User: The target is the enamine deaminase RidA from Alphaproteobacteria: MTDRKITEIRCAEAPPPGGHYAQAVLHGDTLYISGQLGVTKDTPDADTVPIADQMAFALGNIAAIGRVVGAGVDDIVRCTVYVADIAHWDEANRAYAAFFGAHRPARSIVPCGPLHFGALIEIDAVVAVSA

The starting design is an 85-residue minibinder: MSKVLKKYPEFEDAYLFLKAAILGRADLELSEEELEELVEKYIEYMREKGKIKTDRELAEYFMKNPKELRELREELIEELKERRR

Backbone model:
């Protein structure tokens, strides 16, 4: 493997980066997607937004970013799911399963404490990109 | 193919978003037909209001307007419960 190029990937339909990071990075045939929050910075009373809605929003943003490089949901190989409280695990898991259906990315669910903007969910992902 | 996606093929991402959000709720027990109807009504509501240009805009709209999503969901669920009685 002689291609060491690292390419920043930008998806206009997902939130732009809010700090010193890329929205996603393509290296070789692998796309690394930065954490996607379960709400926007403009979501009022974010901690009252149901977990399932937050999960679906974050995973939808991941899917949108993957599409920029021609990847589909079935090309997602790993997700790390951060939940603000372990009590959210069951509802987060159900929404995750409903989103992916038969596809089963490698996964961790991590209780982490408060997230930005009052979000209850944040998800990062690793995606396989076809040559 | 989903009856909703046959009727609204341009809303595939919104369909997946809404389906995941609804099925992730522990307090809802819906048949496949009821789920399809609920998702269709969300899409029709947003199309009627003229607020959605693409299917991805639906998710962002509701996240910026979570009270409207909650109220619409509650209204539609109550309609389903009335029909079950």
């Amino acid at each position: 493997m002689t291609d060491r190029k690292i390419t920043e990937i930008r998806c206009a339909e997902a939130p732009p980066p809010g700090g010193h990071y890329a929205q996603a990075v393509l290296h070789g045939d692998t796309l690394y997607i930065s954490g996607q929050l379960g709400v926007t910075k403009d979501t009022p009373d974010a901690d009252t937004v149901p977990i399932a809605d937050q999960m679906a929003f974050a995973l939808g943003n991941i899917a949108a970013i993957g599409r920029v490089v021609g990847a589909g949901v079935d090309d997602i190989v790993r997700c790390t799911v951060y939940v603000a409280d372990i009590a959210h695990w069951d509802e987060a898991n159900r929404a995750y399963a409903a989103f992916f259906g038969a596809h089963r990315p490698a996964r961790s669910i991590v209780p982490c404490g408060p997230l930005h903007f009052g979000a209850l969910i944040e998800i990062d992902a690793v995606v396989a990109v076809s040559a | 193919m989903s009856k909703v996606l046959k009727k609204y093929p341009e809303f595939e991402d919104a369909y997946l978003f809404l389906k995941a959000a609804i099925l992730g709720r522990a307090d809802l027990e819906l048949s496949e037909e009821e789920l399809e109807e609920l998702v269709e009504k969300y899409i029709e509501y947003m199309r009627e209001k003229g607020k959605i240009k693409t299917d991805r805009e639906l998710a962002e709209y509701f996240m910026k307007n979570p009270k409207e999503l909650r109220e619409l969901r509650e209204e539609l669920i109550e309609e389903l419960k009335e029909r079950r009685r």

How does it sit?

Advisor: All structures and binding verdicts here are computed, and none has been tested experimentally. The binder's second helix lays Phe17 against target Ala56 and Phe57, and Ala20 against target Ala98 and Phe99. From its fourth helix, Met63 reaches target Val39, Thr40, Thr43, Val49, Asp53 and Phe57. Binder Asp13 and Arg73 form salt bridges with target Arg67 and Asp53, respectively.

User: What verdict would you give the first round's binder changes, Asp13→Gln, Ala59→Val and Met63→Leu?

Advisor: Unfavourable; predicted binding goes down. They replace the salt bridge partner of target Arg67 and the side chains beside target Phe57. No reliable pose emerges, so the new contacts are unknown and no single change can be blamed. The starting design stays.

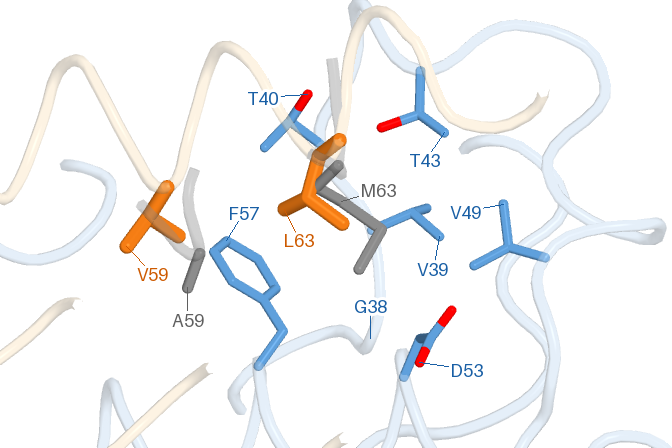
Met63→Leu and Ala59→Val near target Val39, Thr43 and Phe57, with old side chains gray, new ones orange and target residues blue. Throughout, dashed lines are the polar contacts of just the one model drawn; a bond that most other predictions lack is treated as absent in the text.

User: Is binding impaired by Ala21→Phe with Arg70→Glu?

Advisor: Yes, it's predicted to be impaired, so both are dropped. Originally, binder Ala21 rests against target Asp53, and binder Arg70 grazes target Thr48. The variant's placement is uncertain. The ring may be too bulky, though the charge reversal could also matter.

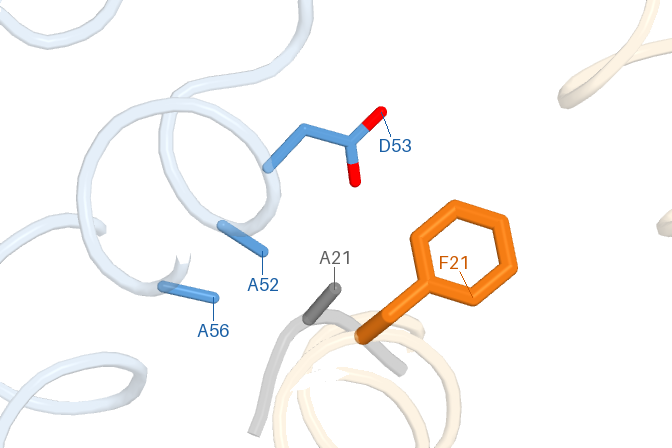
Ala21→Phe beside target Ala52, Asp53 and Ala56.

User: Do Glu12→Pro, Val39→Ile and Glu44→Asp strengthen the binder's hold?

Advisor: Yes, they strengthen predicted binding, giving the best design so far, on which the next round builds. None of these binder positions touches the target consistently, before or after, and binder Leu23 even loses target Ala98. The contacts don't explain the gain; an effect on the binder's own fold is possible.

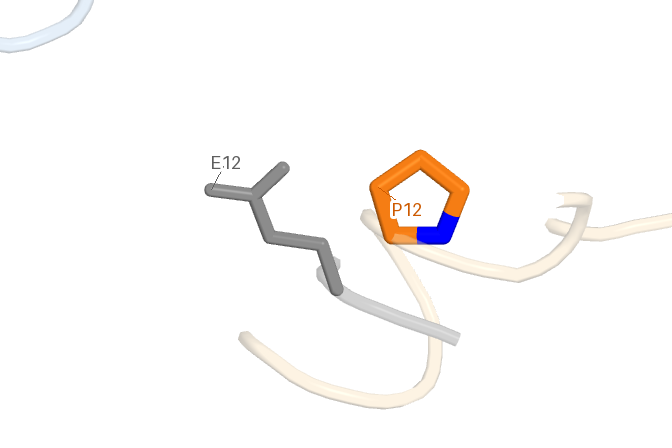
Glu12→Pro, with no target residue near enough to draw.

User: Could Phe17→Gln, Arg56→Glu and Met63→Lys cost the binder some grip?

Advisor: Yes, the modelled grip loosens, and the binder shifts position. Its Gln17 hydrogen-bonds to the backbone of target Ala56 but lacks the old contact with target Phe57. Binder Lys63 leaves target Val49 and Phe57 for Ala12 and Pro15. Binder Glu56 trades a hydrogen bond to target Asn61 for a salt bridge with target Arg67. The new polar contacts probably can't repay the lost hydrophobic ones. None is kept.

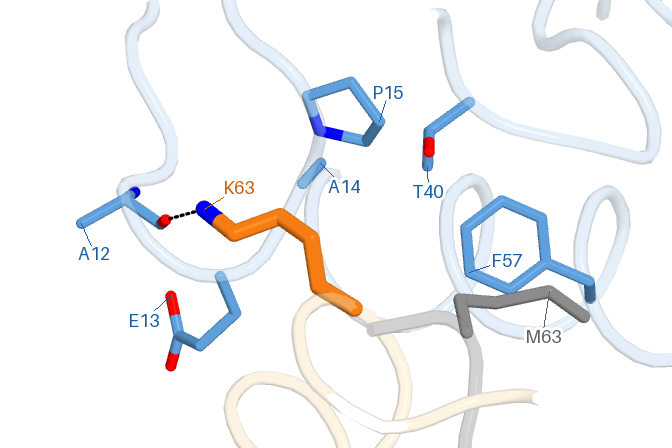
Met63→Lys near target Ala12, Pro15 and Phe57, with the old binder overlaid on the new pose.

User: Is Phe17→Met with Leu69→Ile bad news for binding?

Advisor: No, the prediction is good news, and both carry forward. Binder Met17 covers target Ala56 and Phe57 as the ring did, while position 69 stays off the target. Binder Leu23 regains target Ala98, and binder Arg25 reaches target Pro50. A flexible hydrophobic chain may settle better here, though neither change is tested alone.

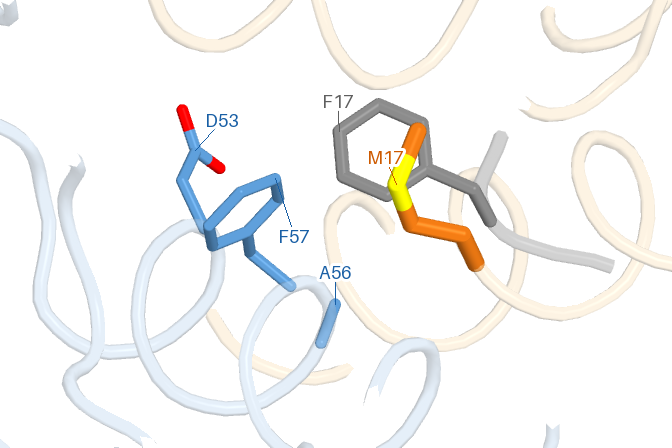
Phe17→Met beside target Asp53, Ala56 and Phe57.

User: Tell me whether Met63→Leu alone affects binding.

Advisor: It seems to: predicted binding weakens, so methionine stays. Binder Met63 touches target Val39, Thr40, Thr43, Val49 and Phe57, with a backbone hydrogen bond to Thr43. Leucine retains only Phe57. Both are hydrophobic, so the likely difference is shape: the longer, unbranched methionine reaches further along the target's loop.

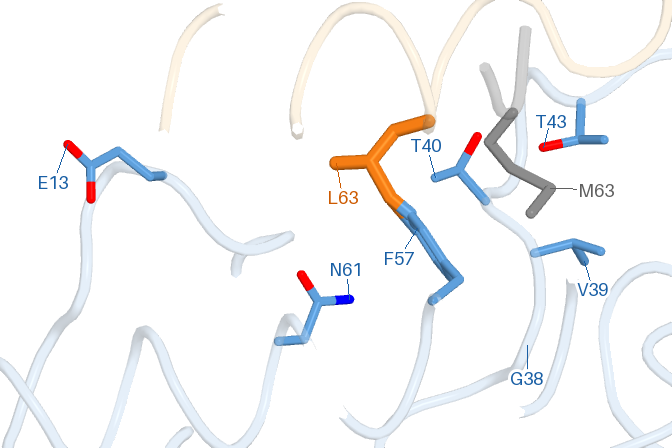
Met63→Leu among target Val39, Thr40, Thr43 and Phe57.

User: What's your verdict on Ala21→Asp with Gly24→Asp?

Advisor: Very unfavourable; predicted binding falls sharply, and both are discarded. Binder Asp21 presses a negative charge against target Asp53, where alanine was neutral. Binder Asp24 loses the glycine's backbone hydrogen bond to target Arg94, touches target Ala52 and lies near target Glu91, another acid. Repulsion is a plausible cause.

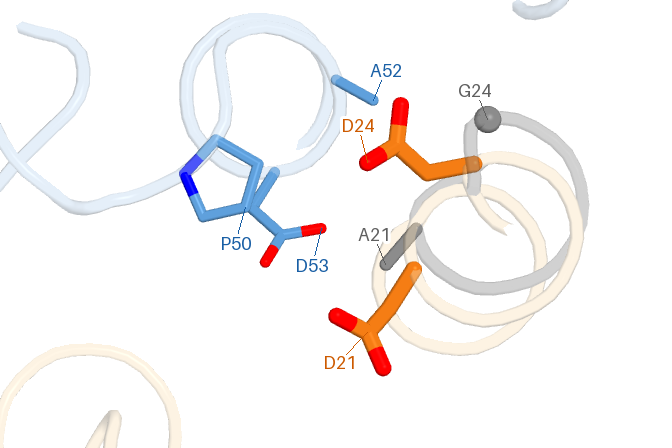
Gly24→Asp and Ala21→Asp near target Pro50, Ala52 and Asp53, with the old binder overlaid on the new pose.

User: Does Lys3→Arg impair binding?

Advisor: Not at all; predicted binding is enhanced, and the arginine is kept. This position in the binder's first helix remains positive and makes no lasting contact with the target either way, so the contacts offer no explanation.

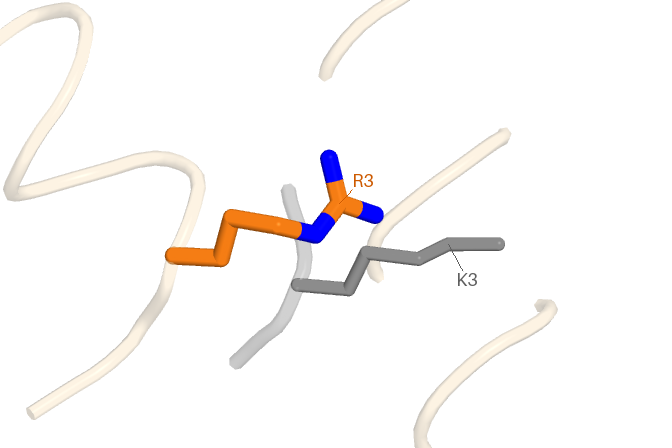
Lys3→Arg, with no target residue within drawing range.

User: Do Arg25→Ala, Met46→Phe and Leu58→Phe strengthen the hold?

Advisor: No, predicted binding stays roughly where it was, and they aren't adopted. Binder Arg25 lies against target Pro50 and Ala52, whereas alanine only brushes Ala52. Binder positions 46 and 58 remain off the interface. Binder Phe62 picks up target Phe57, so gains may offset losses.

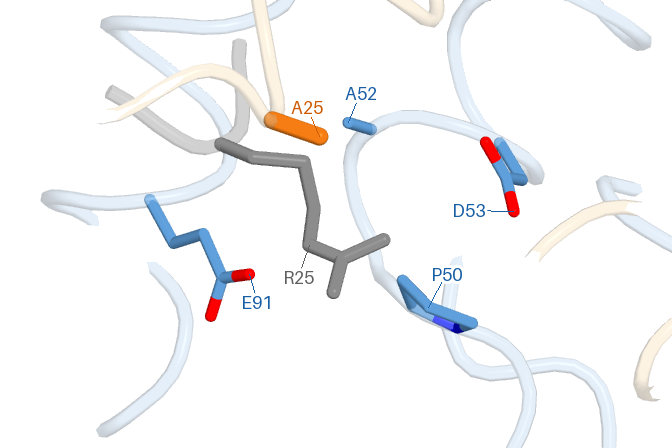
Arg25→Ala near target Pro50, Ala52 and Asp53.

User: Could Arg84→Lys loosen the grip?

Advisor: No, the computed grip stays about as before. Neither side chain engages the target from the end of the binder's last helix. A salt bridge appears between binder Arg25 and target Asp53, without evident benefit. Arg84 stays.

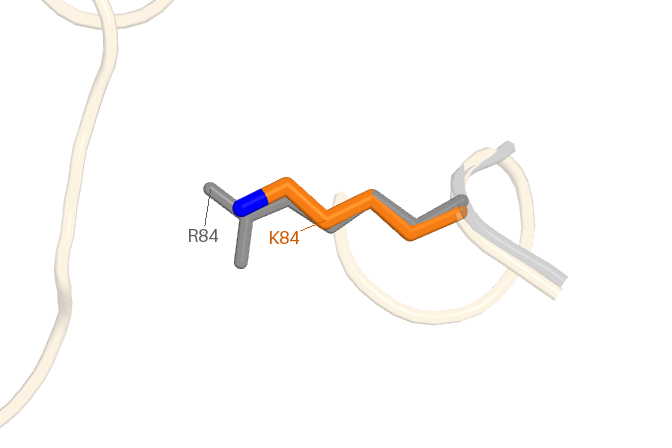
Arg84→Lys, with no target residue close enough to show.

User: Is Ala21→Gln with Phe62→Ile bad news?

Advisor: Yes, very bad news for predicted binding; neither is kept. Binder Gln21 still touches target Asp53, but binder Ile62 loses the phenylalanine's contact with that residue. Binder Arg25 also comes away from target Pro50 and Ala52. Crowding at 21, the missing ring at 62, or both could be responsible.

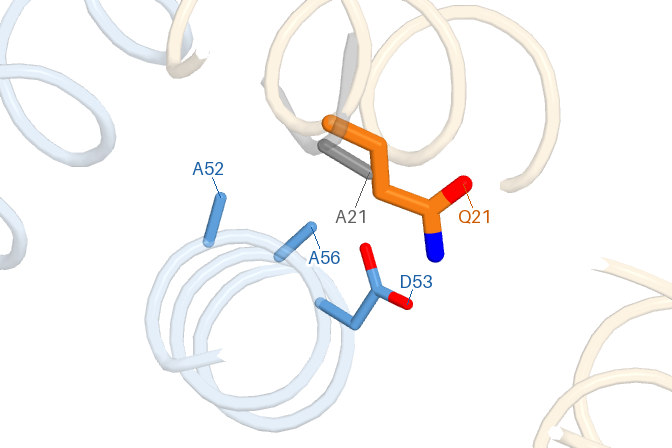
Ala21→Gln beside target Ala52, Asp53 and Ala56.

User: Tell me whether Leu23→Lys affects binding.

Advisor: It doesn't appear to in the prediction, and leucine stays. Binder Leu23 leans on target Ala98, while lysine merely skims Ala98 and Arg94. That suggests this hydrophobic contact contributes little.

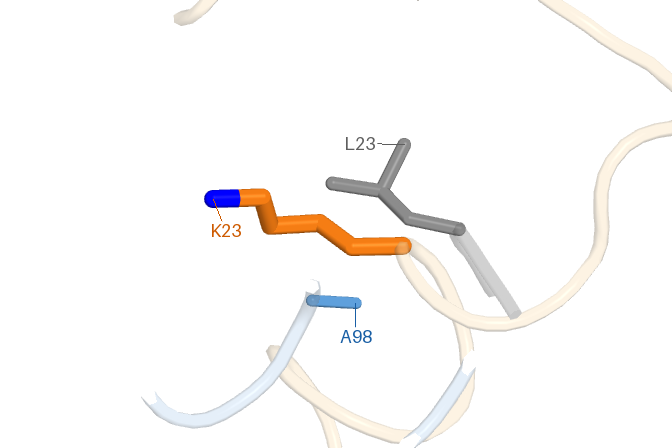
Leu23→Lys beside target Ala98.

User: What verdict would you give Leu23→Ser, Arg25→His and Arg56→Leu?

Advisor: Neutral; predicted binding is flat, so the best design so far stands. Binder Ser23 hardly reaches target Ala98. Binder His25 retains target Pro50 and Ala52 and adds a hydrogen bond to target Asp53. Binder Leu56 loses the arginine's hydrogen bond to target Ala12 but keeps its backbone bond and contact with target Glu13. These positions seem tolerant, unless their effects cancel.

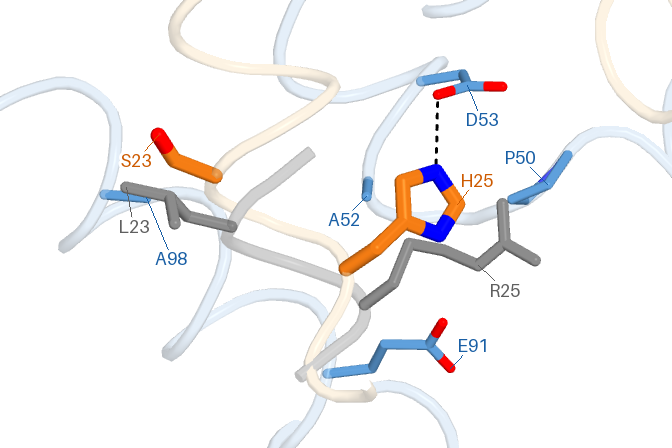
Arg25→His and Leu23→Ser near target Pro50, Ala52, Asp53 and Ala98.

User: Is binding impaired by Leu18→Ala with Arg25→Ala?

Advisor: Yes, severely in the prediction, and the pair is dropped. Binder Ala25 again gives up target Pro50 and only brushes Ala52, but that was tolerated earlier, so suspicion falls on binder position 18. Neither residue there holds the target, yet neighbouring Met17 now loses target Ala56 and Phe57. Leu18 may brace that helix from within the binder.

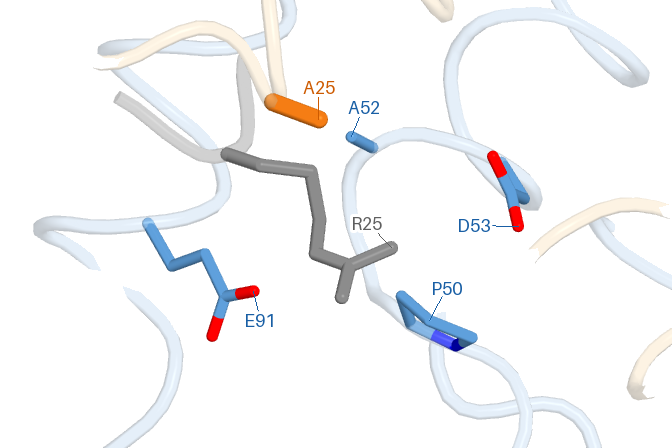
Arg25→Ala with target Pro50, Ala52 and Glu91.

User: Does Arg25→Ala with Leu28→Ile strengthen the hold?

Advisor: Yes, it strengthens predicted binding, and both are retained. Binder Ala25 sheds most of the arginine's contact with target Pro50 and Ala52, and position 28, in a binder loop, stays clear of the target. Binder Arg73 gains a salt bridge with target Asp53, but that also appeared in poor variants, so the contacts leave the gain unexplained. Arg25 is evidently dispensable.

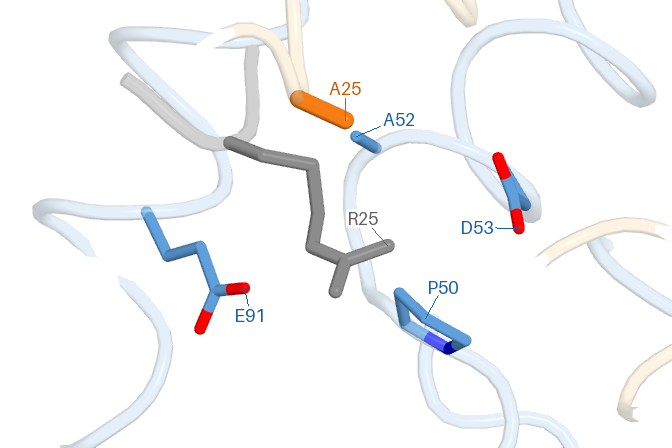
Arg25→Ala close to target Pro50, Ala52 and Asp53.

User: Could Ala21→Val with Ala25→Leu cost some grip?

Advisor: Yes, the predicted grip loosens greatly, so both alanines stay. Binder Ala21 lightly touches target Ala52, Asp53 and Ala56; valine presses against Asp53. Binder Leu25 loses even the alanine's faint contact with Ala52. Every larger residue tried at 21 has accompanied a loss, which suggests limited room, although each came with another change.

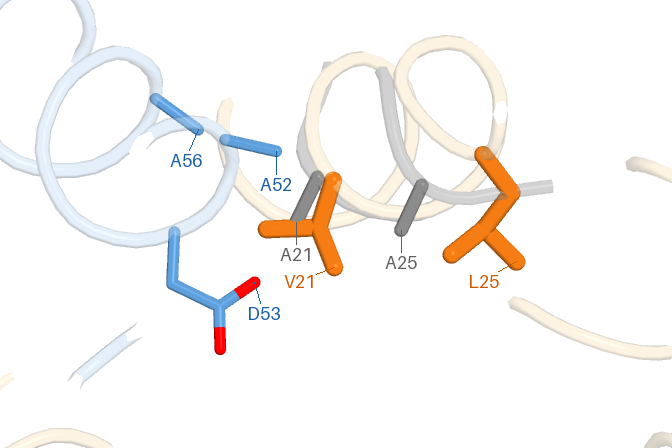
Ala21→Val and Ala25→Leu near target Ala52, Asp53 and Ala56.

User: Are Asp13→Ile, Lys49→Arg and Leu80→Ile bad news for binding?

Advisor: No, they're predicted to be good news, and all are kept. Binder Asp13 touches target Ala64 and forms a salt bridge with Arg67. Isoleucine gives up that bridge and spreads across target Gly60, Ala63, Ala64 and Arg67. Small residues leave a shallow, largely nonpolar patch that plausibly suits it. Binder positions 49 and 80 stay off the target, though they may share the credit.

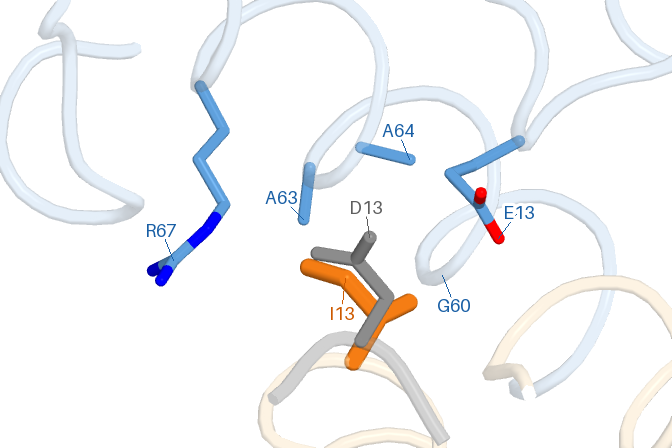
Asp13→Ile against target Gly60, Ala63, Ala64 and Arg67.

User: Which design comes out best overall?

Advisor: That last one, with a confidently modelled interface and far better predicted binding than the start: MSRVLKKYPEFPIAYLMLKAAILGAADIELSEEELEELIEKYIDYMRERGKIKTDRELAEYFMKNPKEIRELREELIEEIKERRR

It carries Lys3→Arg, Glu12→Pro, Asp13→Ile, Phe17→Met, Arg25→Ala, Leu28→Ile, Val39→Ile, Glu44→Asp, Lys49→Arg, Leu69→Ile and Leu80→Ile.

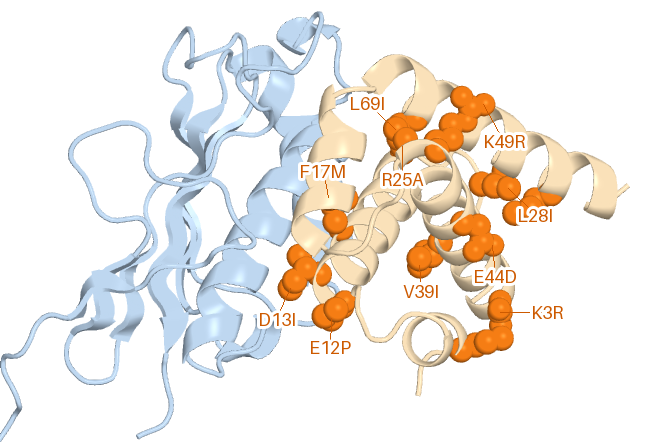
The whole final complex, with the target pale blue, the binder pale orange and side chains that differ from the start as orange spheres.

User: So what does this target want from a binder?

Advisor: The predictions favour hydrophobic cover around target Phe57. The clearest case is binder Met63, which reaches target Val39 and Val49 where leucine falls short. Binder Met17, Ala20 and Ala59 extend that cover over target Ala56, Phe57 and Phe99, and Ile13 suits the patch around target Gly60 and Ala64. Binder Phe62 and Arg73 meet target Asp53, while Pro66 rests on target Pro44 and Val49.

They also favour a small residue at binder position 21 and keeping Leu18 as likely internal support, though both lessons come from combined changes. Binder positions 23 and 25 are more forgiving. The things to avoid are acids facing target Asp53 and Glu91, bulk at binder position 21, and polar replacements at binder positions 17 and 63 together.